# Minibinder changes against a PEP-utilising enzyme mobile domain-containing protein

The target was a PEP-utilising enzyme mobile domain-containing protein from Alphaproteobacteria.

Target sequence: MVKAKARLIRDPRTEALAPGEILVARNTDPGWIAVFSNASAIVVERGSLLSHSAIVAREMGIPCVVALKGALDWIRDGETIEVDGARGVVTRSDV

Starting binder: SRYALMNVAGKSFLADIVGSNVEIISMDDDIESISEDDARDVMSTMLGVLPDAETINITIRRKDGKVIARASYHEEDGPGDYDIEAIDQN

A model of the two together, with the target as the first chain:
Amino acid sequence: MVKAKARLIRDPRTEALAPGEILVARNTDPGWIAVFSNASAIVVERGSLLSHSAIVAREMGIPCVVALKGALDWIRDGETIEVDGARGVVTRSDV
Amino acid sequence: SRYALMNVAGKSFLADIVGSNVEIISMDDDIESISEDDARDVMSTMLGVLPDAETINITIRRKDGKVIARASYHEEDGPGDYDIEAIDQN
């Protein structure tokens, strides 16, 4: 479980994470490698436990939630969230 | 209130948690129903989110507001003892 600021990224070539932020994206691919190096957790709307995002998160030892429909609409950029990869849950921290 | 977005059995749910009552909306546009096993998995997930809860009452709805399942948990009934009702759509 990780609690940190969420960063909604759509184009990894022009957008970045600060160290320890949570990556929130529609999906990822190997071109996202520079973004992953700072991530404390990964949340994606698409994919499965066999997709690139899940494999990379496992290798990095960080939480990952995949196939979370609505994540880019529900999570606001810069918002503090908690990611429970084992349960597949993202919660907001209370203000 | 407290909010959670969850993937349970490959399906996405948004939970609005107010005390012991949890209103859940399926994020899938075309869902007609869920199984009793899926509803049980949703309750199990909520117990992980609310580990100290003595009571949890869940209502799971489609986006159009129709209820597709209800679940309740009472700590006094013992661990893992949930009341589950999966509701057929008419």

All structures and binding effects described here came from computation, not from experiments.

## Design 1: S1Y + R2I + D28S + V49F

In the starting binder, Ser1 and Arg2 only grazed the target, loop residue Asp28 formed a salt bridge with target Lys69, and helix residue Val49 rested on target Val89. Changing all four was predicted to be strongly deleterious, so the starting binder remained the current lead. No reliable complex was modelled, leaving the cause unclear.

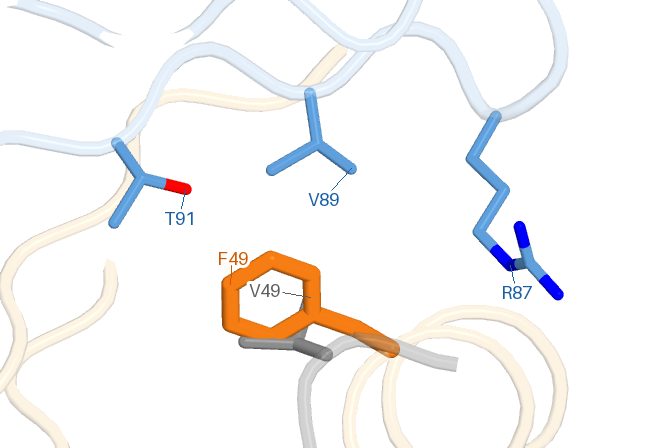
V49F, with the old side chain in gray, the new one in orange, and target Arg87, Val89 and Thr91 in blue. The close-ups each come from a single predicted structure, whose polar contacts are dashed; a bond that most other predictions lack is treated as absent in the text.

## Design 2: Y3Q + D28F + T45I

Tyr3, on the binder's first strand, lay against target Trp74, Asp28 paired with target Lys69, and helix residue Thr45 brushed target Arg87 and Val89. The combination was computed to be favorable and became the current lead.

Gln3 kept the Trp74 contact and a backbone hydrogen bond to target Arg92, and added hydrogen bonds to both residues. Phe28 covered target Lys69 and Gly70, and Ile45 settled against Val89, although binder Asn7 lost its bond to the backbone of target Ala67. The added nonpolar contact and hydrogen bonds probably outweighed the losses, but no change was tested alone.

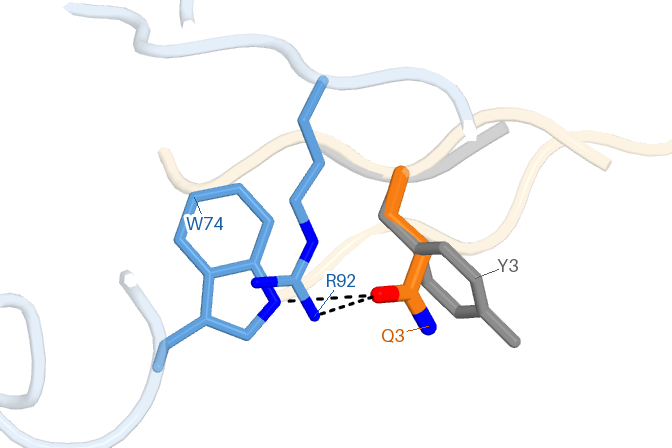
Y3Q beside target Trp74 and Arg92.

## Design 3: L5Y + L14M + F28Q

Binder Leu5, on the first strand, sat among target Leu68, Ala71 and Trp74. Leu14, on the second, also met Trp74, while Phe28 covered target Lys69 and Gly70. Their replacement was predicted to be deleterious and was not kept. Tyr5 hydrogen-bonded to the Lys69 backbone but lost Ala71, Met14 still met Trp74, and Gln28 made no stable contact. Weaker nonpolar packing may have been the cost.

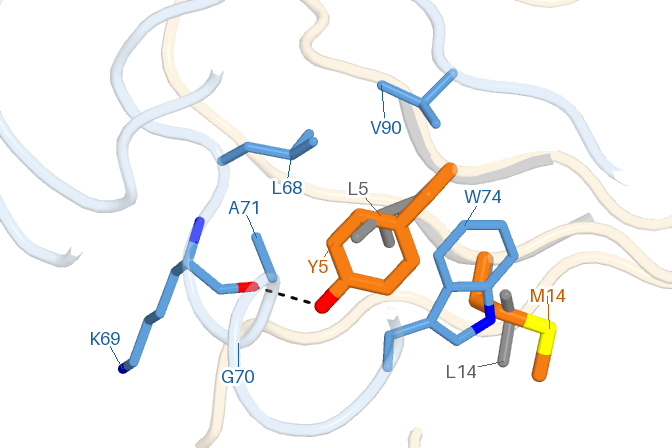
L5Y and L14M near target Leu68, Lys69, Ala71 and Trp74.

## Design 4: R2W + Q3Y + L5M + F28T

Binder Arg2 skimmed the target's last strand, Gln3 hydrogen-bonded to target Trp74 and Arg92, Leu5 filled the nonpolar patch beside Trp74, and Phe28 lay on the target's Lys69 loop. This set was computed to be unfavorable against the current lead. Trp2 added little, and Met5 kept leucine's contacts while reaching target Gly70. The likelier causes were that Tyr3 lacked glutamine's side-chain hydrogen bonds and that Thr28 left the loop.

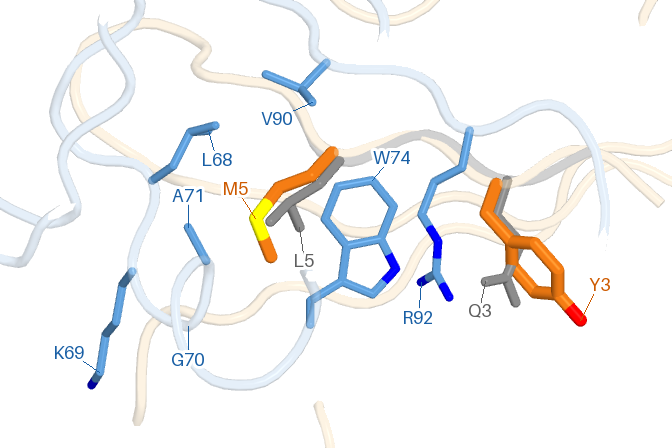
L5M and Q3Y near target Leu68, Ala71, Trp74 and Arg92.

## Design 5: R2F + S12Q + F28Y + I45A

Binder Arg2 was peripheral, second-strand Ser12 hydrogen-bonded to the backbone of target Lys69, Phe28 covered the same loop, and Ile45 met target Val89. The predicted effect was strongly deleterious. Phe2 gained contact with target Thr91 and Ser93, Gln12 bonded to the backbone of target Ala67 instead, and Tyr28 stayed on the loop. Ala45 scarcely reached Val89, and binder Val49 lost it too, suggesting that the helix had loosened from the target.

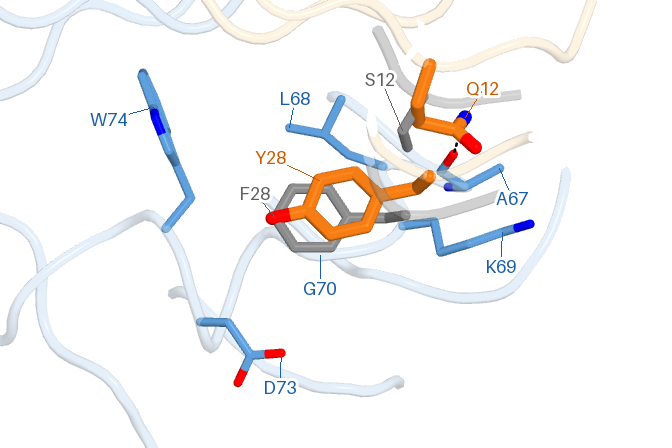
S12Q and F28Y near target Ala67, Lys69 and Gly70.

## Design 6: I25N + T55E + E76D

Binder Ile25 and Thr55, on the third and fourth strands, and loop residue Glu76 had no lasting contact with the target. Changing them was computed to be unfavorable. The new residues made none either, so contacts did not explain the result. Asparagine suits a strand less well than isoleucine, so an effect on the binder's fold was possible.

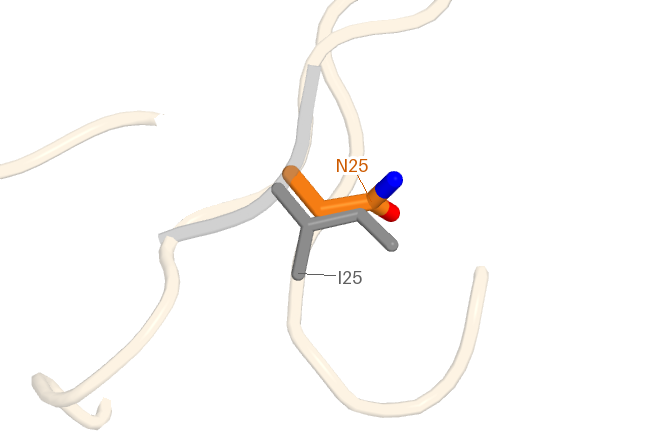
I25N, with no target residue close enough to be drawn.

## Design 7: R2Q + Q3D + L5M + G48Q

Binder Arg2 lay at the interface edge, Gln3 bonded to target Trp74 and Arg92, Leu5 occupied the nonpolar patch, and helix residue Gly48 grazed target Arg87. Together the changes were predicted to be deleterious. Asp3 gained a salt bridge with Arg92, Met5 held the patch and Gln48 leaned on Arg87. However, the hydrogen bond to Trp74 disappeared, as did a salt bridge between binder Asp29 and target Lys69, and these losses may have mattered more.

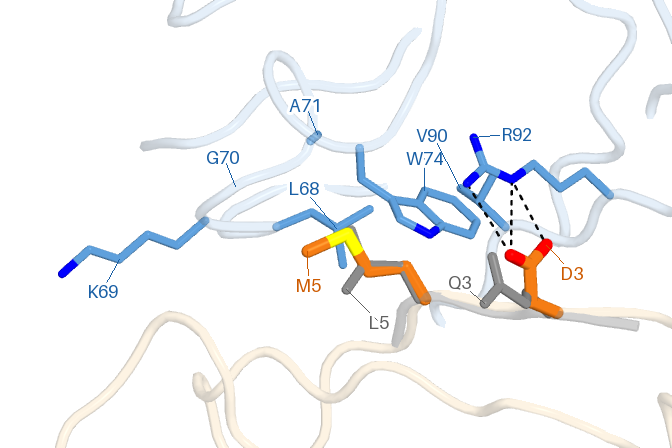
L5M and Q3D near target Leu68, Ala71, Trp74 and Arg92.

## Design 8: S12W + F28L + D29N

All three binder positions engaged target Lys69: Ser12 through a hydrogen bond to its backbone, Phe28 through packing and Asp29 through a salt bridge. The design was computed to be highly unfavorable, and the binder could not be placed with confidence. Removing two polar partners of Lys69 while adding a bulky tryptophan was a plausible cause.

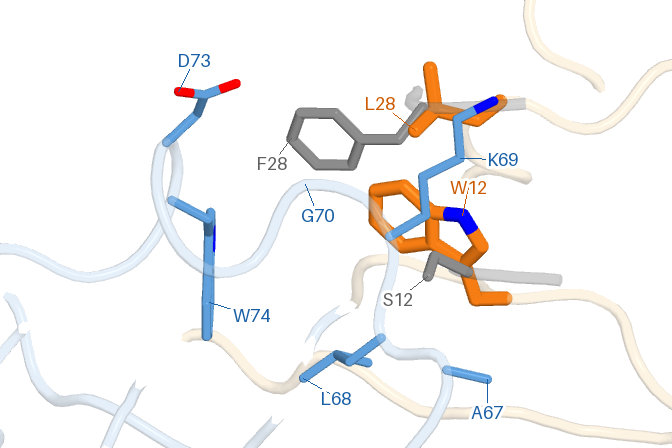
S12W and F28L near target Lys69, Gly70 and Trp74.

## Design 9: L5F + N7R + V49N

Binder Leu5 sat in the nonpolar patch, Asn7 paired backbones with target Gly88, and Val49 rested on target Val89. These changes were predicted to be strongly deleterious. Phe5 kept the patch contacts and Arg7 bonded to the backbone of target Val66, but Asn49 hardly reached Val89, and binder Gln3 lost target Trp74. The larger ring may have crowded Trp74, and a polar amide was probably a poor partner for valine.

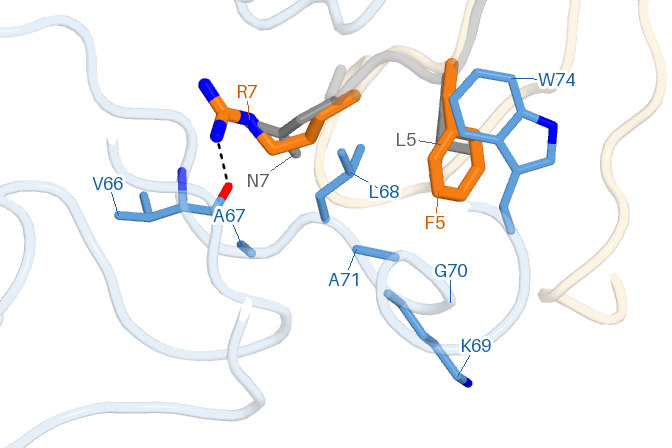
L5F and N7R near target Val66, Ala67, Leu68 and Trp74.

## Design 10: R2K + Q3M + A4N + L5K

Along the binder's first strand, Arg2 and Ala4 touched the target lightly, Gln3 bonded to target Trp74 and Arg92, and Leu5 contacted target Leu68, Ala71 and Trp74. Rewriting this stretch was computed to be highly unfavorable. No dependable complex emerged, though burying a charged lysine in the nonpolar patch would be expected to be costly.

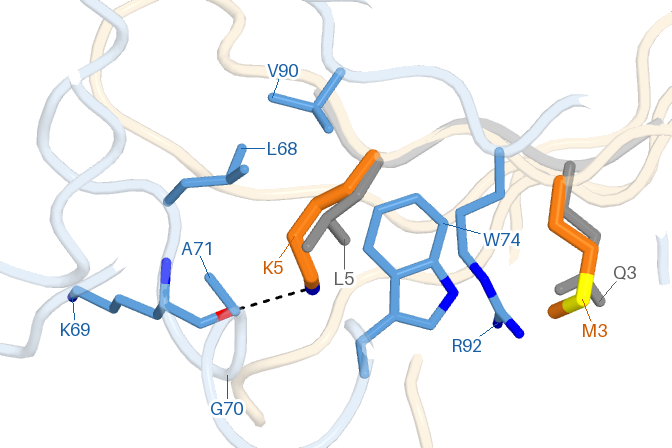
L5K and Q3M near target Leu68, Ala71, Trp74 and Arg92.

## Design 11: R2N + Q3D + L5W

Binder Arg2 brushed target Ser93, Gln3 bridged target Trp74 and Arg92, and Leu5 reached target Ala71 within the patch. A strongly deleterious effect was predicted. Asn2 hydrogen-bonded to Ser93, and Asp3 formed a salt bridge with Arg92 but sat near the negative charge of target Asp94. Trp5, like tyrosine earlier, bonded to the backbone of target Lys69 and lost Ala71. Repulsion and excess bulk may both have contributed.

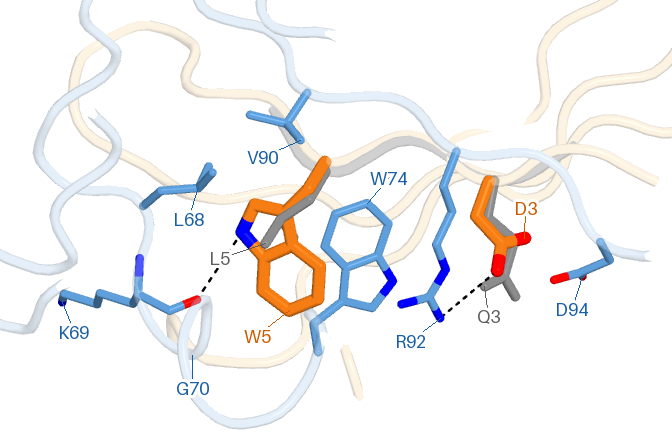
L5W and Q3D near target Lys69, Trp74, Arg92 and Asp94.

## Design 12: Q3E + M6Q + V49R

Binder Gln3 bonded to target Trp74 and Arg92, while Met6 and Val49 met target Val89 from strand and helix. Relative to the current lead, the design was computed to be highly unfavorable. Its position on the target was uncertain. Surrounding Val89 with polar and charged groups probably hurt, as might the acid at binder position 3.

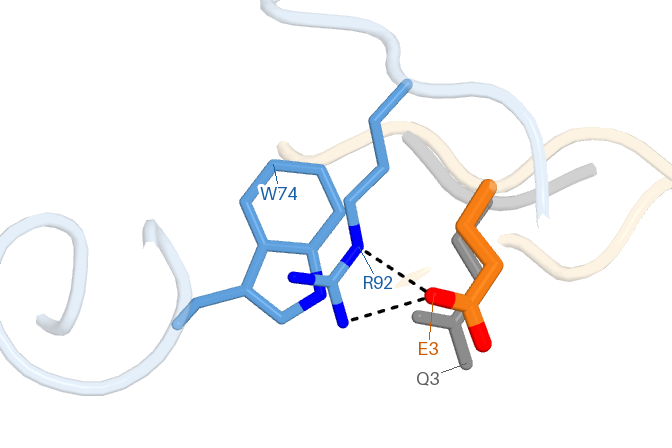
Q3E beside target Trp74 and Arg92.

## Design 13: L14Y + D41R + S44E + Q89N

Binder Leu14 contacted target Trp74 and helix residue Ser44 grazed target Arg87, while binder Asp41 and Gln89 had no stable contact. This set was predicted to be beneficial and was carried forward as the current lead.

Tyr14 lay against Trp74, Arg41 and Glu44 only brushed Arg87, and binder Asn89 stayed clear. Elsewhere, binder Met27 gained target Gly70, Asn7 regained its bond to target Ala67, and Gln3 packed against target Arg92. The Gln3 hydrogen bond to Trp74 and the binder's Asp29 salt bridge were lost, so neither was indispensable. Aromatic contact with Trp74 may have helped, but its share was not isolated.

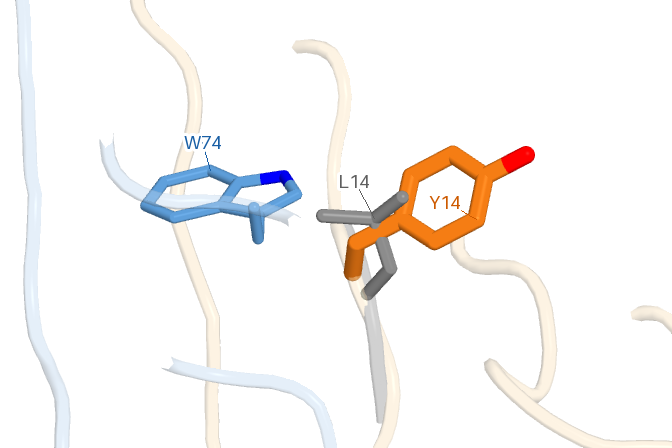
L14Y beside target Trp74.

## Design 14: M27H + F28V + R41Q

In the binder's loop, Met27 touched target Gly70 and Trp74, and Phe28 covered target Lys69 and Gly70. Binder Arg41 skimmed target Ala86 and Arg87. The changes were computed to be unfavorable and were dropped. His27 kept only Gly70, Val28 kept only Lys69, and Gln41 had no lasting contact, which pointed to reduced coverage of the target.

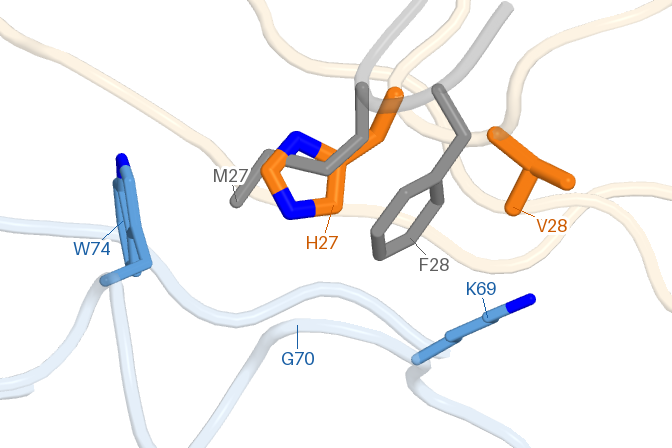
M27H and F28V near target Lys69, Gly70 and Trp74.

## Design 15: N7H + Y14F + V49Q

Binder Asn7 bonded to the backbone of target Ala67, Tyr14 met target Trp74, and Val49 rested on target Val89 and Thr91. Replacing them was predicted to be strongly deleterious. His7 touched Ala67 without that bond and paired backbones with target Gly88. Phe14 kept Trp74, but Gln49 lost Val89, and binder Gln3 lost its packing. A polar residue at position 49 was again a likely contributor.

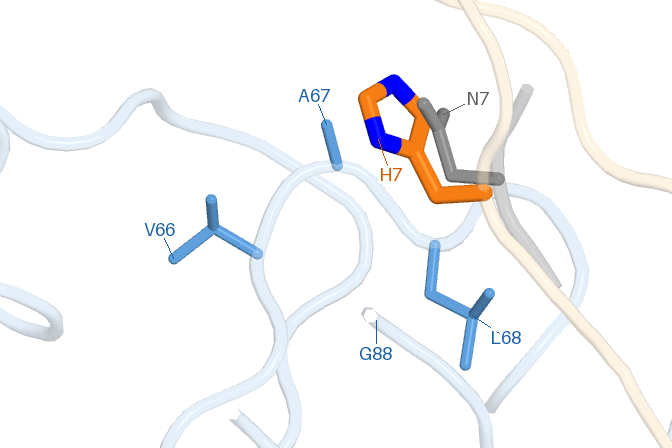
N7H near target Val66, Ala67, Leu68 and Gly88.

## Design 16: R2L + Q3I + R41K

Binder Arg2 and Arg41 made only glancing contacts, while Gln3 lay against target Trp74 and hydrogen-bonded to target Arg92. The computed effect was highly unfavorable, and the current lead stood. Leu2 and Ile3 both contacted Arg92, Lys41 made no stable contact, and binder Met27 lost target Gly70. Ile3 also met target Asp94, and a side chain unable to hydrogen-bond may have suited those charged neighbors poorly.

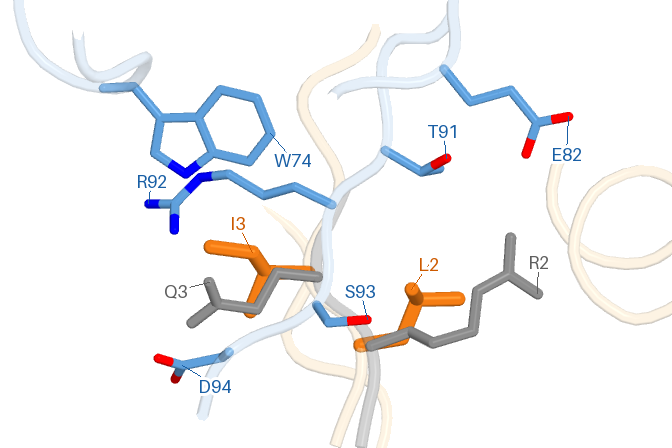
Q3I and R2L near target Trp74, Arg92 and Asp94.

## Final design and what the predictions favored

Design 13 was the best overall, computed to be far more favorable than the start and modelled with a confident interface. It carried Y3Q + L14Y + D28F + D41R + S44E + T45I + Q89N.

Final binder: SRQALMNVAGKSFYADIVGSNVEIISMFDDIESISEDDARRVMEIMLGVLPDAETINITIRRKDGKVIARASYHEEDGPGDYDIEAIDNN

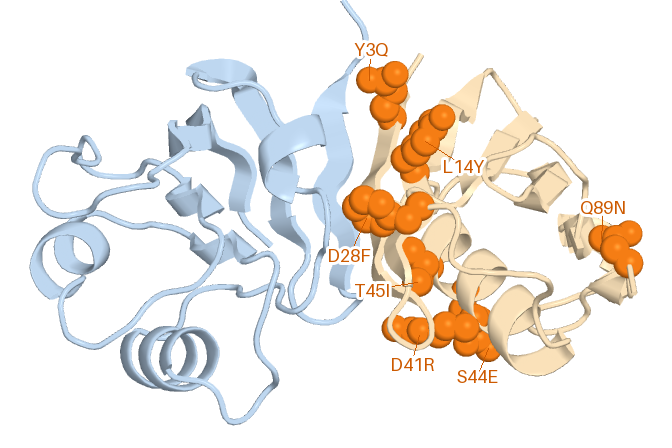
The final complex, with the target in pale blue, the binder in pale orange and side chains that differ from the start as orange spheres.

The predictions favored a binder whose first strand and N-terminus paired backbones with target Val90, Arg92 and Asp94. Around target Trp74, they favored a neutral, hydrogen-bonding glutamine at binder position 3, a medium-sized aliphatic leucine at 5 and an aromatic tyrosine at 14. The target loop from Ala67 to Gly70 was best served by small polar residues bonding to its backbone, binder Asn7 and Ser12, with nonpolar cover from Met27 and Phe28. Target Val89 was best enclosed by the binder's nonpolar Met6, Ile45 and Val49.

Because changes always came in groups, each preference remained an inference. The predictions disfavored designs with an aromatic residue, methionine or lysine at binder position 5, an acidic or nonpolar residue at 3, larger residues at 7 or 12, smaller ones at 28 or 45, or a polar or bulky one at 49.